Designing a minibinder against a clostridial UspA domain

An arginine on one of the target's helices stands out at this site, bringing a positive charge and a long aliphatic stem to the border of a largely hydrophobic surface. The target is a UspA domain-containing protein from Clostridia, possibly just one domain of it, and the binder has 73 residues. Every structure and binding outcome here is computed rather than measured.

Target sequence: MSEILFNKALVPINASELSERVIIQTARCVRSGMVQEISLLCVWEADEVDYTKLHAAEKEEILKGQARKVLTQYRGQLKEQGIAAEIILDGGNPSDVILEQVKKENYDLIIMGSRKLNKLQKLIFGSVSDRVTRLSSVPVLIIK

Starting binder: EEKEYKYPAFRFESDGGGSIILSVSEKFAKEDKFEVLLRDVLALVFGDDDDSDDSDEEREAQLEKILEQVRAQ

Structure prediction before any mutation:
């Protein structure tokens, strides 16, 4: 078993199939001893809500409910493997939320998914993973 | 190649798994624990193939290549 390298990793996830691979690799990082603790983060996009309209609260609750379902599903999957995970539900721009959580809560690793990569230095990320990778103060493991 | 050392991202692939990309700051890449991280990531990527001496040799070759790139900066 390798020495523990990271104390706490932030793991942004969503409902995509890519998040299943992210969870698989995150579990491997915990089992190998690379990472001691993990937090799953799902960001509901507050920018999708027009707060000037009468139904803004209803739409917000739908988005929060969808995010919570994703978090509880994956926390359950990890628990079946003997891995405890904190879950974090937050609203906002995903890359901003991720970067703020890392700073605020002393995460020392980010494990997240990406869309597509080419070779070499010209990595093709989704906009969230691209911004997180460029601006993160901690290492970022990107799962394809 | 030189662009990579300011914002390095290192790609790891194995026959049996998907690919993993590791992105670290230039400062982190020069710390002693970066080599430990590289070995851990390589072990995760290639550990599913688990019993091949060729796999061990490939891991060490990738490690040395990455470390040479970082030290040349």
């Amino acid at each position: 078993m390798s020495e523990i390298l990271f104390n706490k990793a932030l793991v942004p996830i969503n409902a995509s199939e890519l998040s299943e691979r992210v969870i698989i690799q995150t579990a491997r990082c915990v089992r190998s001893g690379m990472v001691q603790e993990i937090s799953l983060l799902c960001v509901w996009e507050a920018d999708e809500v027009d707060y000037t309209k009468l139904h803004a609260a209803e739409k917000e609750e739908i988005l929060k409910g969808q995010a919570r379902k994703v978090l509880t599903q994956y926390r359950g999957q990890l628990k079946e493997q003997g891995i405890a995970a904190e879950i974090i539900l937050d609203g906002g721009n995903p890359s901003d939320v991720i970067l703020e959580q890392v700073k605020k809560e002393n995460y020392d690793l980010i494990i997240m998914g990406s869309r597509k990569l080419n070779k070499l230095q010209k990595l093709i990320f989704g906009s969230v993973s691209d911004r997180v990778t460029r601006l993160s103060s901690v290492p970022v493991l990107i799962i394809k | 190649e030189e662009k990579e050392y300011k914002y390095p991202a290192f790609r790891f692939e194995s026959d049996g798994g998907g690919s993993i990309i590791l992105s670290v700051s230039e400062k982190f890449a020069k710390e002693d624990k970066f080599e430990v991280l590289l070995r851990d990531v390589l072990a995760l990527v290639f550990g599913d193939d688990d019993d091949s001496d060729d796999s061990d040799e490939e891991r060490e070759a990738q490690l040395e290549k990455i470390l040479e790139q970082v030290r040349a900066q």

That arginine is Arg28. It forms a salt bridge with binder Asp48 and a hydrogen bond to the backbone of binder Leu44, whose side chain lies against it and Cys29. The binder's second strand pairs with a target strand, with Ser19, Ile21 and Ser23 making backbone hydrogen bonds to target Lys144, Ile142 and Val140, respectively. The binder's first two helices cover target Leu5, Phe6, Met34, Pro139 and Leu141. Substitutions always refer to the binder, and each trial is compared with the parent sequence, the best design up to that point.

Trial 1. If A9L and L44Y are introduced, binding is predicted to suffer. Binder Ala9, on the first strand, has no stable contact with the target, whereas Leu44, on the second helix, fits against target Arg28 and Cys29. A tyrosine may be too bulky there, but the variant cannot be placed reliably, and either substitution could be responsible.

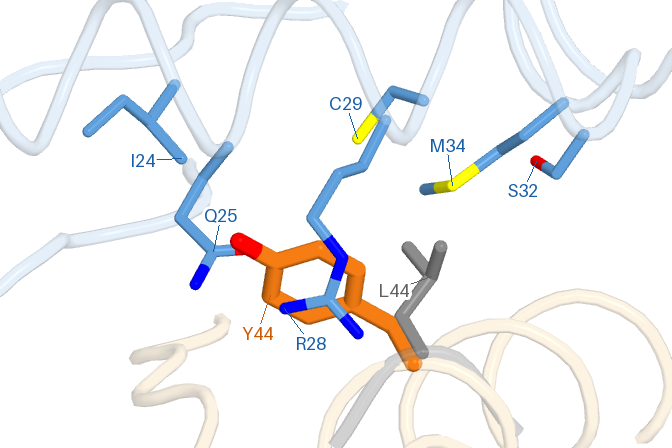
L44Y near target Gln25, Arg28 and Cys29, with the variant laid onto the earlier design's pose, the old side chain gray, the new one orange and target residues blue. Each close-up shows one of several predicted models, with close polar atoms joined by dashes; the discussion ignores those that don't recur across predictions.

Trial 2. After L22Y and K33R, the binder is expected to hold the target far more loosely than the parent sequence does. Leu22, on the pairing strand, normally rests on target Leu141, and Lys33, on the second helix, on target Leu5. The variant has no dependable pose. Since arginine keeps the lysine's charge, I suspect the large, polar-tipped tyrosine, though the pair cannot be separated.

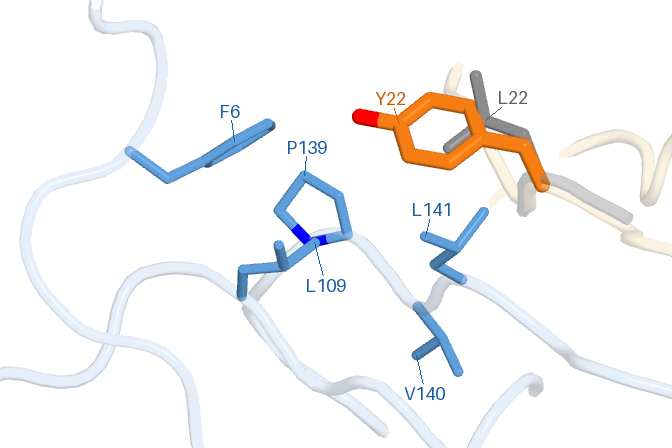
L22Y with target Phe6, Pro139, Val140 and Leu141.

Trial 3. When it comes to R11L and I21V, predicted binding gets better. On the binder's first strand, Arg11 has no lasting contact, and its leucine replacement only grazes target Asn118 and Leu123. Val21 keeps the backbone bond to target Ile142 but shifts its packing from that residue to Leu117 and Phe125. Binder Tyr5 also engages, lying against target Phe125 and Arg134 and hydrogen bonding to Asp130. A smaller side chain and one less charge may let this flank settle closer. Both substitutions are carried forward.

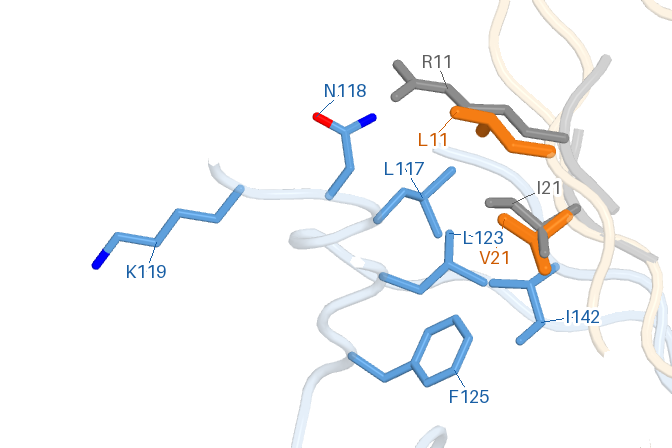
I21V and R11L with target Leu117, Asn118, Leu123, Phe125 and Ile142.

Trial 4. If L37I and D40H are made on the second helix, the prediction is an improvement. Ile37 keeps the leucine's contacts with target Leu5 and Phe6 but gives up Met34. Where Asp40 touches only Met34, His40 spreads across target Leu5, Ser32 and Met34, and a mostly neutral ring plausibly suits this rather nonpolar patch better than a carboxylate. Hydrogen bonds also appear from binder Lys33 to the target Leu5 backbone, and between the binder Leu44 backbone and target Gln25. The pair joins the parent sequence.

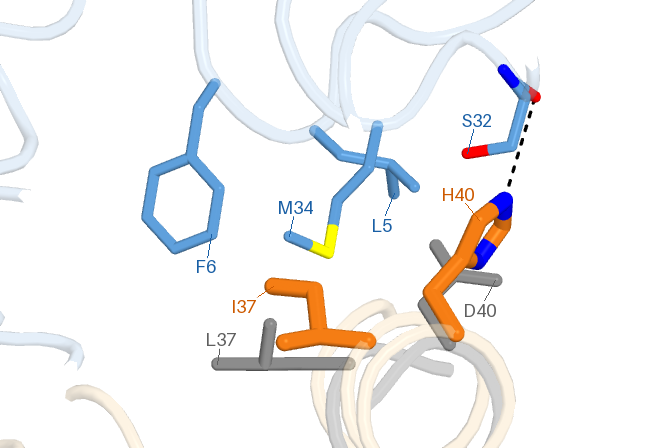
L37I and D40H with target Leu5, Phe6, Ser32 and Met34.

Trial 5. After F28I and H40E, the modelled grip is looser than that of the parent sequence. Binder Phe28, on the first helix, spans target Phe6 and Pro139, while isoleucine reaches only the proline. Glu40 hydrogen bonds to target Ser32 and still touches Met34, but it loses Leu5, and binder Lys33 loses its bond to that residue's backbone. The new polar contact apparently does not repay the loss of two rings.

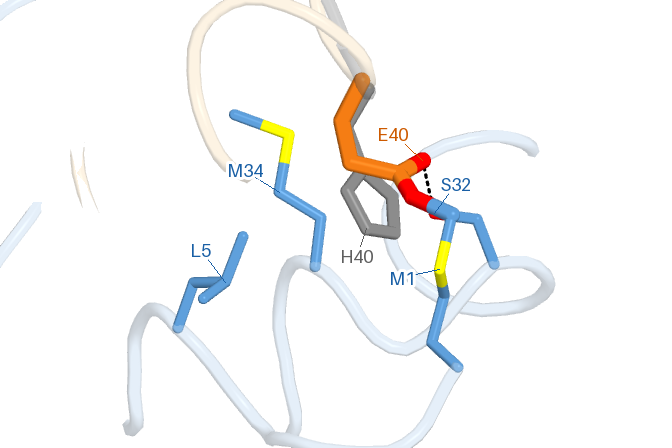
H40E with target Met1, Leu5, Ser32 and Met34.

Trial 6. As for V21T and F28D, computed binding gets worse. Thr21 preserves the strand pairing and touches target Phe125 and Ile142, but loses Leu117 and brings a hydroxyl into hydrophobic surroundings. Asp28 abandons target Phe6 and hardly reaches Pro139. Binder Lys33 picks up target Glu3, yet the likely story is that nonpolar packing has been eroded in two places.

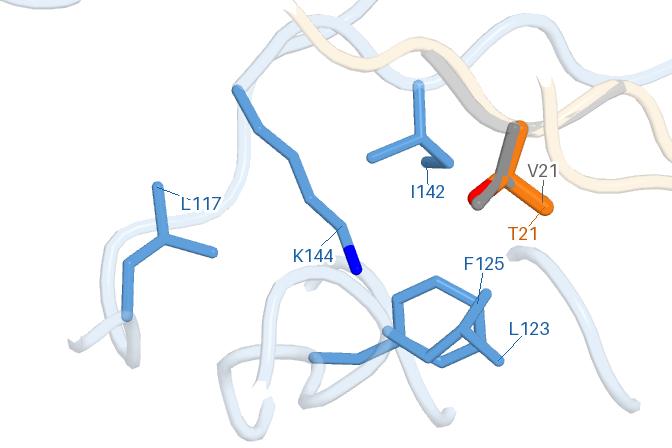
V21T with target Leu117, Leu123, Phe125 and Ile142.

Trial 7. If F28K and L44F are introduced, the forecast is a severe impairment. Lysine puts a charge where the binder's ring covers target Phe6 and Pro139, and phenylalanine puts a rigid ring where leucine fits against target Arg28 and Cys29. Either could be disruptive, and no trustworthy pose emerges to tell us which.

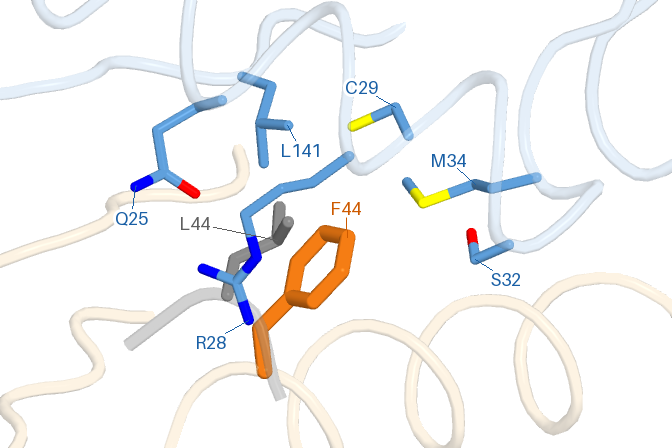
L44F with target Gln25, Arg28, Cys29 and Leu141.

Trial 8. After I20Q and S23I, both on the pairing strand, the binder is predicted to hold on far more weakly than the parent sequence. Ile20 ordinarily lies on target Leu141 and Ile143, where a glutamine amide might go unsatisfied. Ser23 bonds to target Val140 through its backbone, and a branched side chain could crowd that pairing. With the variant's position uncertain, both ideas remain conjecture.

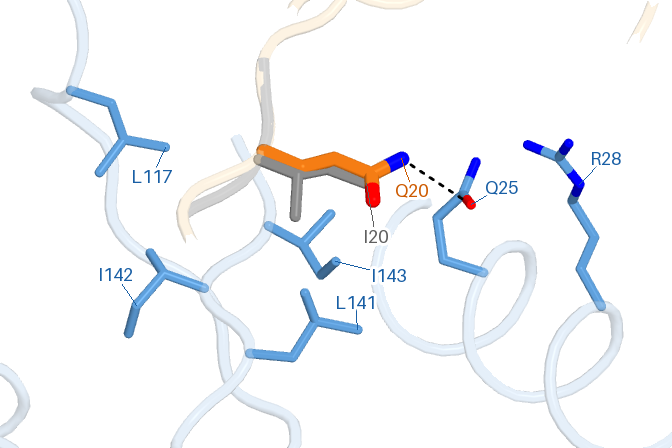
I20Q with target Gln25, Leu141, Ile142 and Ile143.

Trial 9. With Y5M and L44P, predicted binding gets much worse. Methionine has neither the ring that binder Tyr5 lays against target Phe125 and Arg134 nor its hydroxyl for Asp130. Proline could distort the second helix just where its backbone bonds to target Gln25 and Arg28. No reliable complex is obtained, so the blame cannot be divided.

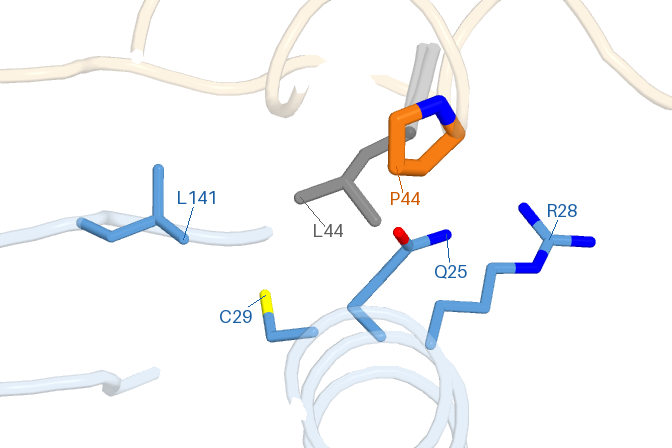
L44P with target Gln25, Arg28, Cys29 and Leu141.

Trial 10. If V21D and L44D are made, a large loss of binding is expected. Both put a carboxylate in place of a hydrophobic contact, the first against target Leu117 and Phe125, the second against Cys29 and the stem of Arg28. One might imagine Asp44 pairing with that arginine, but the variant finds no convincing pose. The cost of stripping water from these charges is a plausible reason.

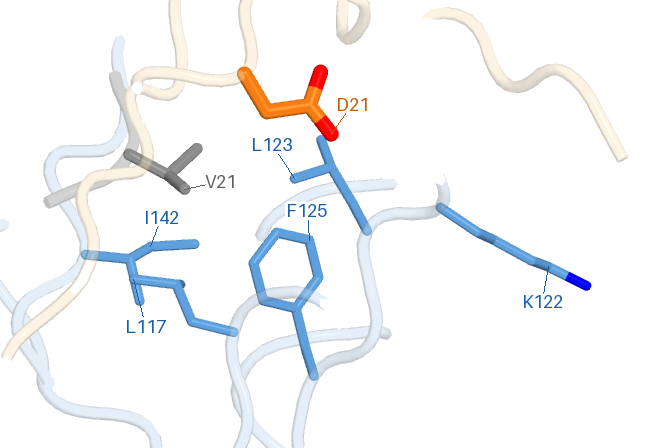
V21D near target Leu117, Leu123, Phe125 and Ile142, with the variant laid onto the earlier design's pose.

Trial 11. After H40D and Q62L, the computed hold is far weaker than the parent sequence's, and the pose is uncertain. Aspartate removes the ring covering target Leu5, Ser32 and Met34, while binder Gln62, on the third helix, has no consistent contact to lose. The starting design does bind in the model with Asp40, however, so the known contacts do not explain so large a drop.

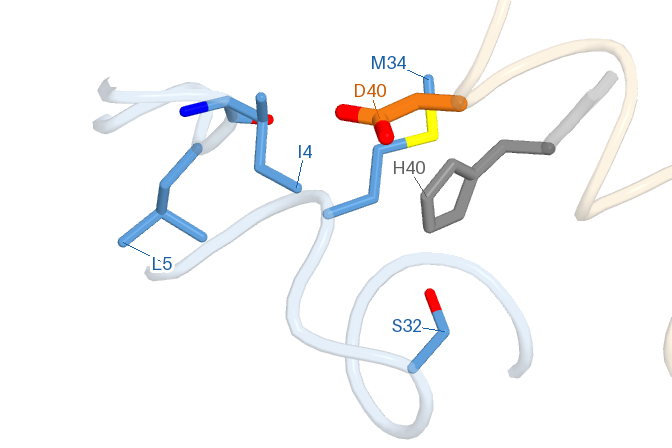
H40D with target Ile4, Leu5, Ser32 and Met34.

Trial 12. Turning to E2R and G47K, predicted binding stays about where it is. Binder Glu2 has a salt bridge to target Lys122, which arginine forfeits. Lys47 only brushes target Arg28, as the glycine does, and the backbone of binder Phe46 gains a hydrogen bond to that arginine. These loop positions seem tolerant, although a gain could be masking a loss. The parent sequence is retained.

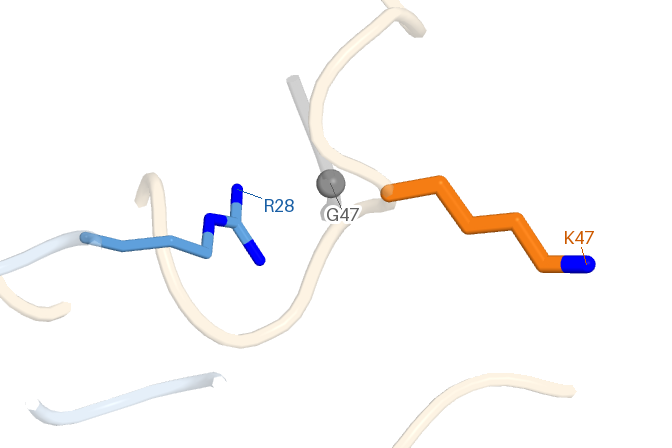
G47K with target Arg28.

Trial 13. If K3F and Y5W are introduced in the binder's N-terminal loop, the prediction is essentially no change. Phe3 stays against target Arg134 but loses the lysine's salt bridge to Asp130. Trp5 keeps target Phe125, exchanges Arg134 for Thr133, and drops the bond to Asp130. Meanwhile binder Tyr7 packs and hydrogen bonds at target Ser136, and Val21 reaches Leu123. The new contacts appear to balance the lost ones, and neither substitution is kept.

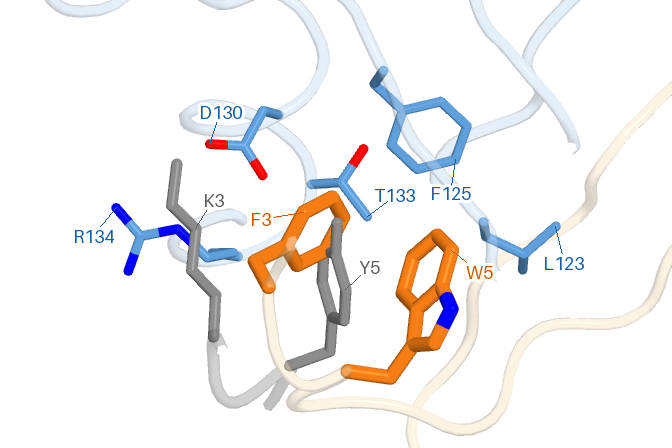
Y5W and K3F with target Phe125, Asp130, Thr133 and Arg134.

Trial 14. After V21F and S23I, the binder is modelled as holding on far less tightly than the parent sequence. Both positions keep their backbone bonds, and Phe21 touches target Leu123, Phe125 and Ile142, though not Leu117. Binder Glu2 packs against target Lys122, while the Leu44 backbone loses target Gln25. These modest shifts hardly account for the drop. Added bulk may strain the strand pairing, and S23I, shared with trial 8, is suspect but never tested alone.

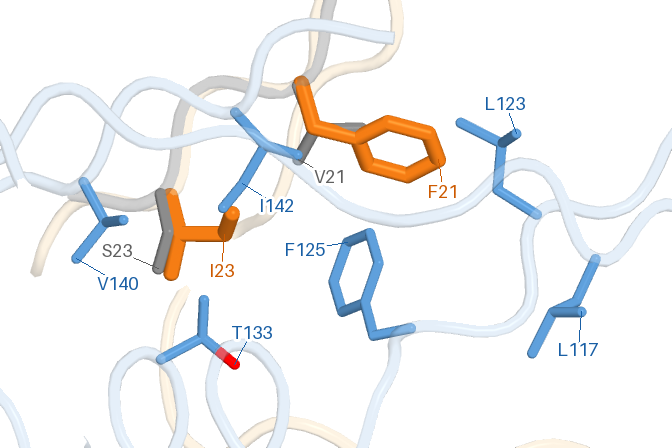
V21F and S23I with target Leu117, Leu123, Phe125, Val140 and Ile142.

Trial 15. When it comes to Y7F and V24A, expected binding is about the same. Binder Tyr7 only skims target Ser136, whereas phenylalanine settles against Ser137 and Val138. Ala24, in the loop after the pairing strand, still reaches target Pro139, and Val21 adds Leu123. Neither the hydroxyl nor the valine's branches seem essential, and the parent sequence stands.

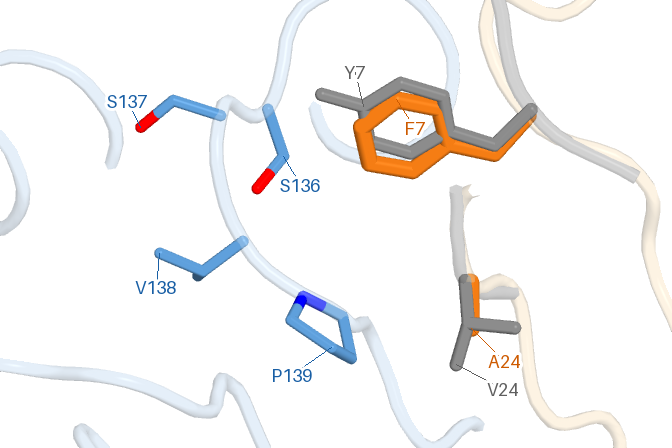
Y7F and V24A with target Ser136, Ser137, Val138 and Pro139.

Trial 16. If E1H and I20A are introduced, binding is predicted to improve. Neither residue at binder position 1 makes a persistent contact. Ala20 gives up the isoleucine's packing on target Leu141 and Ile143, barely reaching Leu141 and Ile142. Binder Val21 gains target Leu123, but it also does so in trials 13 and 15 without net benefit. A smaller side chain might let the strands sit more comfortably, but the contacts offer no clear explanation. Both substitutions are kept.

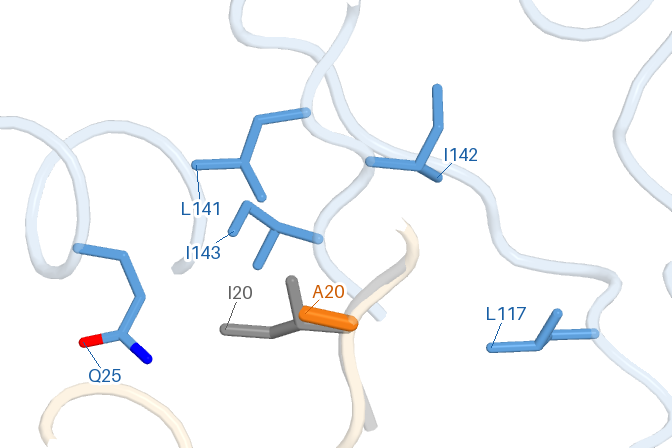
I20A with target Gln25, Leu141, Ile142 and Ile143.

The best design overall comes from trial 16 and carries E1H, R11L, I20A, I21V, L37I and D40H. It is predicted to bind far better than the starting design, with a confidently modelled interface.

Final binder: HEKEYKYPAFLFESDGGGSAVLSVSEKFAKEDKFEVILRHVLALVFGDDDDSDDSDEEREAQLEKILEQVRAQ

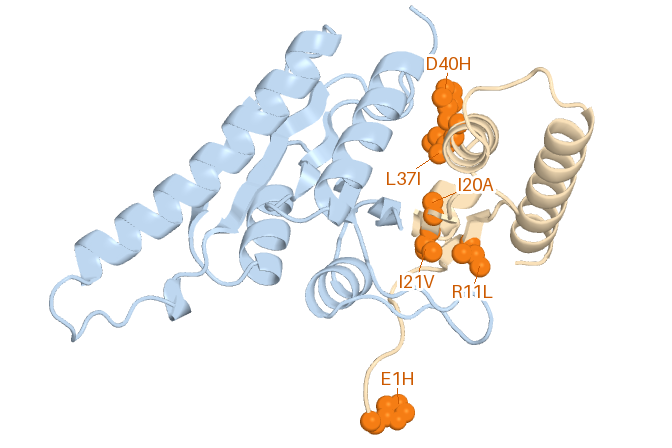
The whole final complex, with the target pale blue, the binder pale orange and the side chains that differ from the start shown as orange spheres.

What does this target want? Because the substitutions come in pairs, preferences at single positions remain inferences. The predictions favor a strand that pairs with target Val140, Ile142 and Lys144 through the backbone of binder positions 23, 21 and 19. Compact side chains suit it: alanine at 20, serine at 23, and valine at 21 against target Leu117, Leu123, Phe125 and Ile142. Binder Leu22 and Val41 cover target Leu141.

Around that strand, the predictions favor rings at three binder positions: tyrosine or tryptophan at 5 against target Phe125, phenylalanine at 28 over Phe6 and Pro139, and histidine at 40 across Leu5, Ser32 and Met34. Binder Lys33, Val36 and Ile37 complete the cover of target Leu5. At target Arg28, the favored arrangement is binder Leu44 along the stem, helix backbone available for hydrogen bonds, and Asp48 meeting the charge.

The changes to avoid, judging from the predictions, are aromatic, acidic or proline replacements for Leu44, loss of the ring at 28, acids at 40, polar residues at 20 or 21, and extra bulk at 21 to 23. Binder loop positions 2, 3, 7, 24 and 47 appear to leave more room for variation.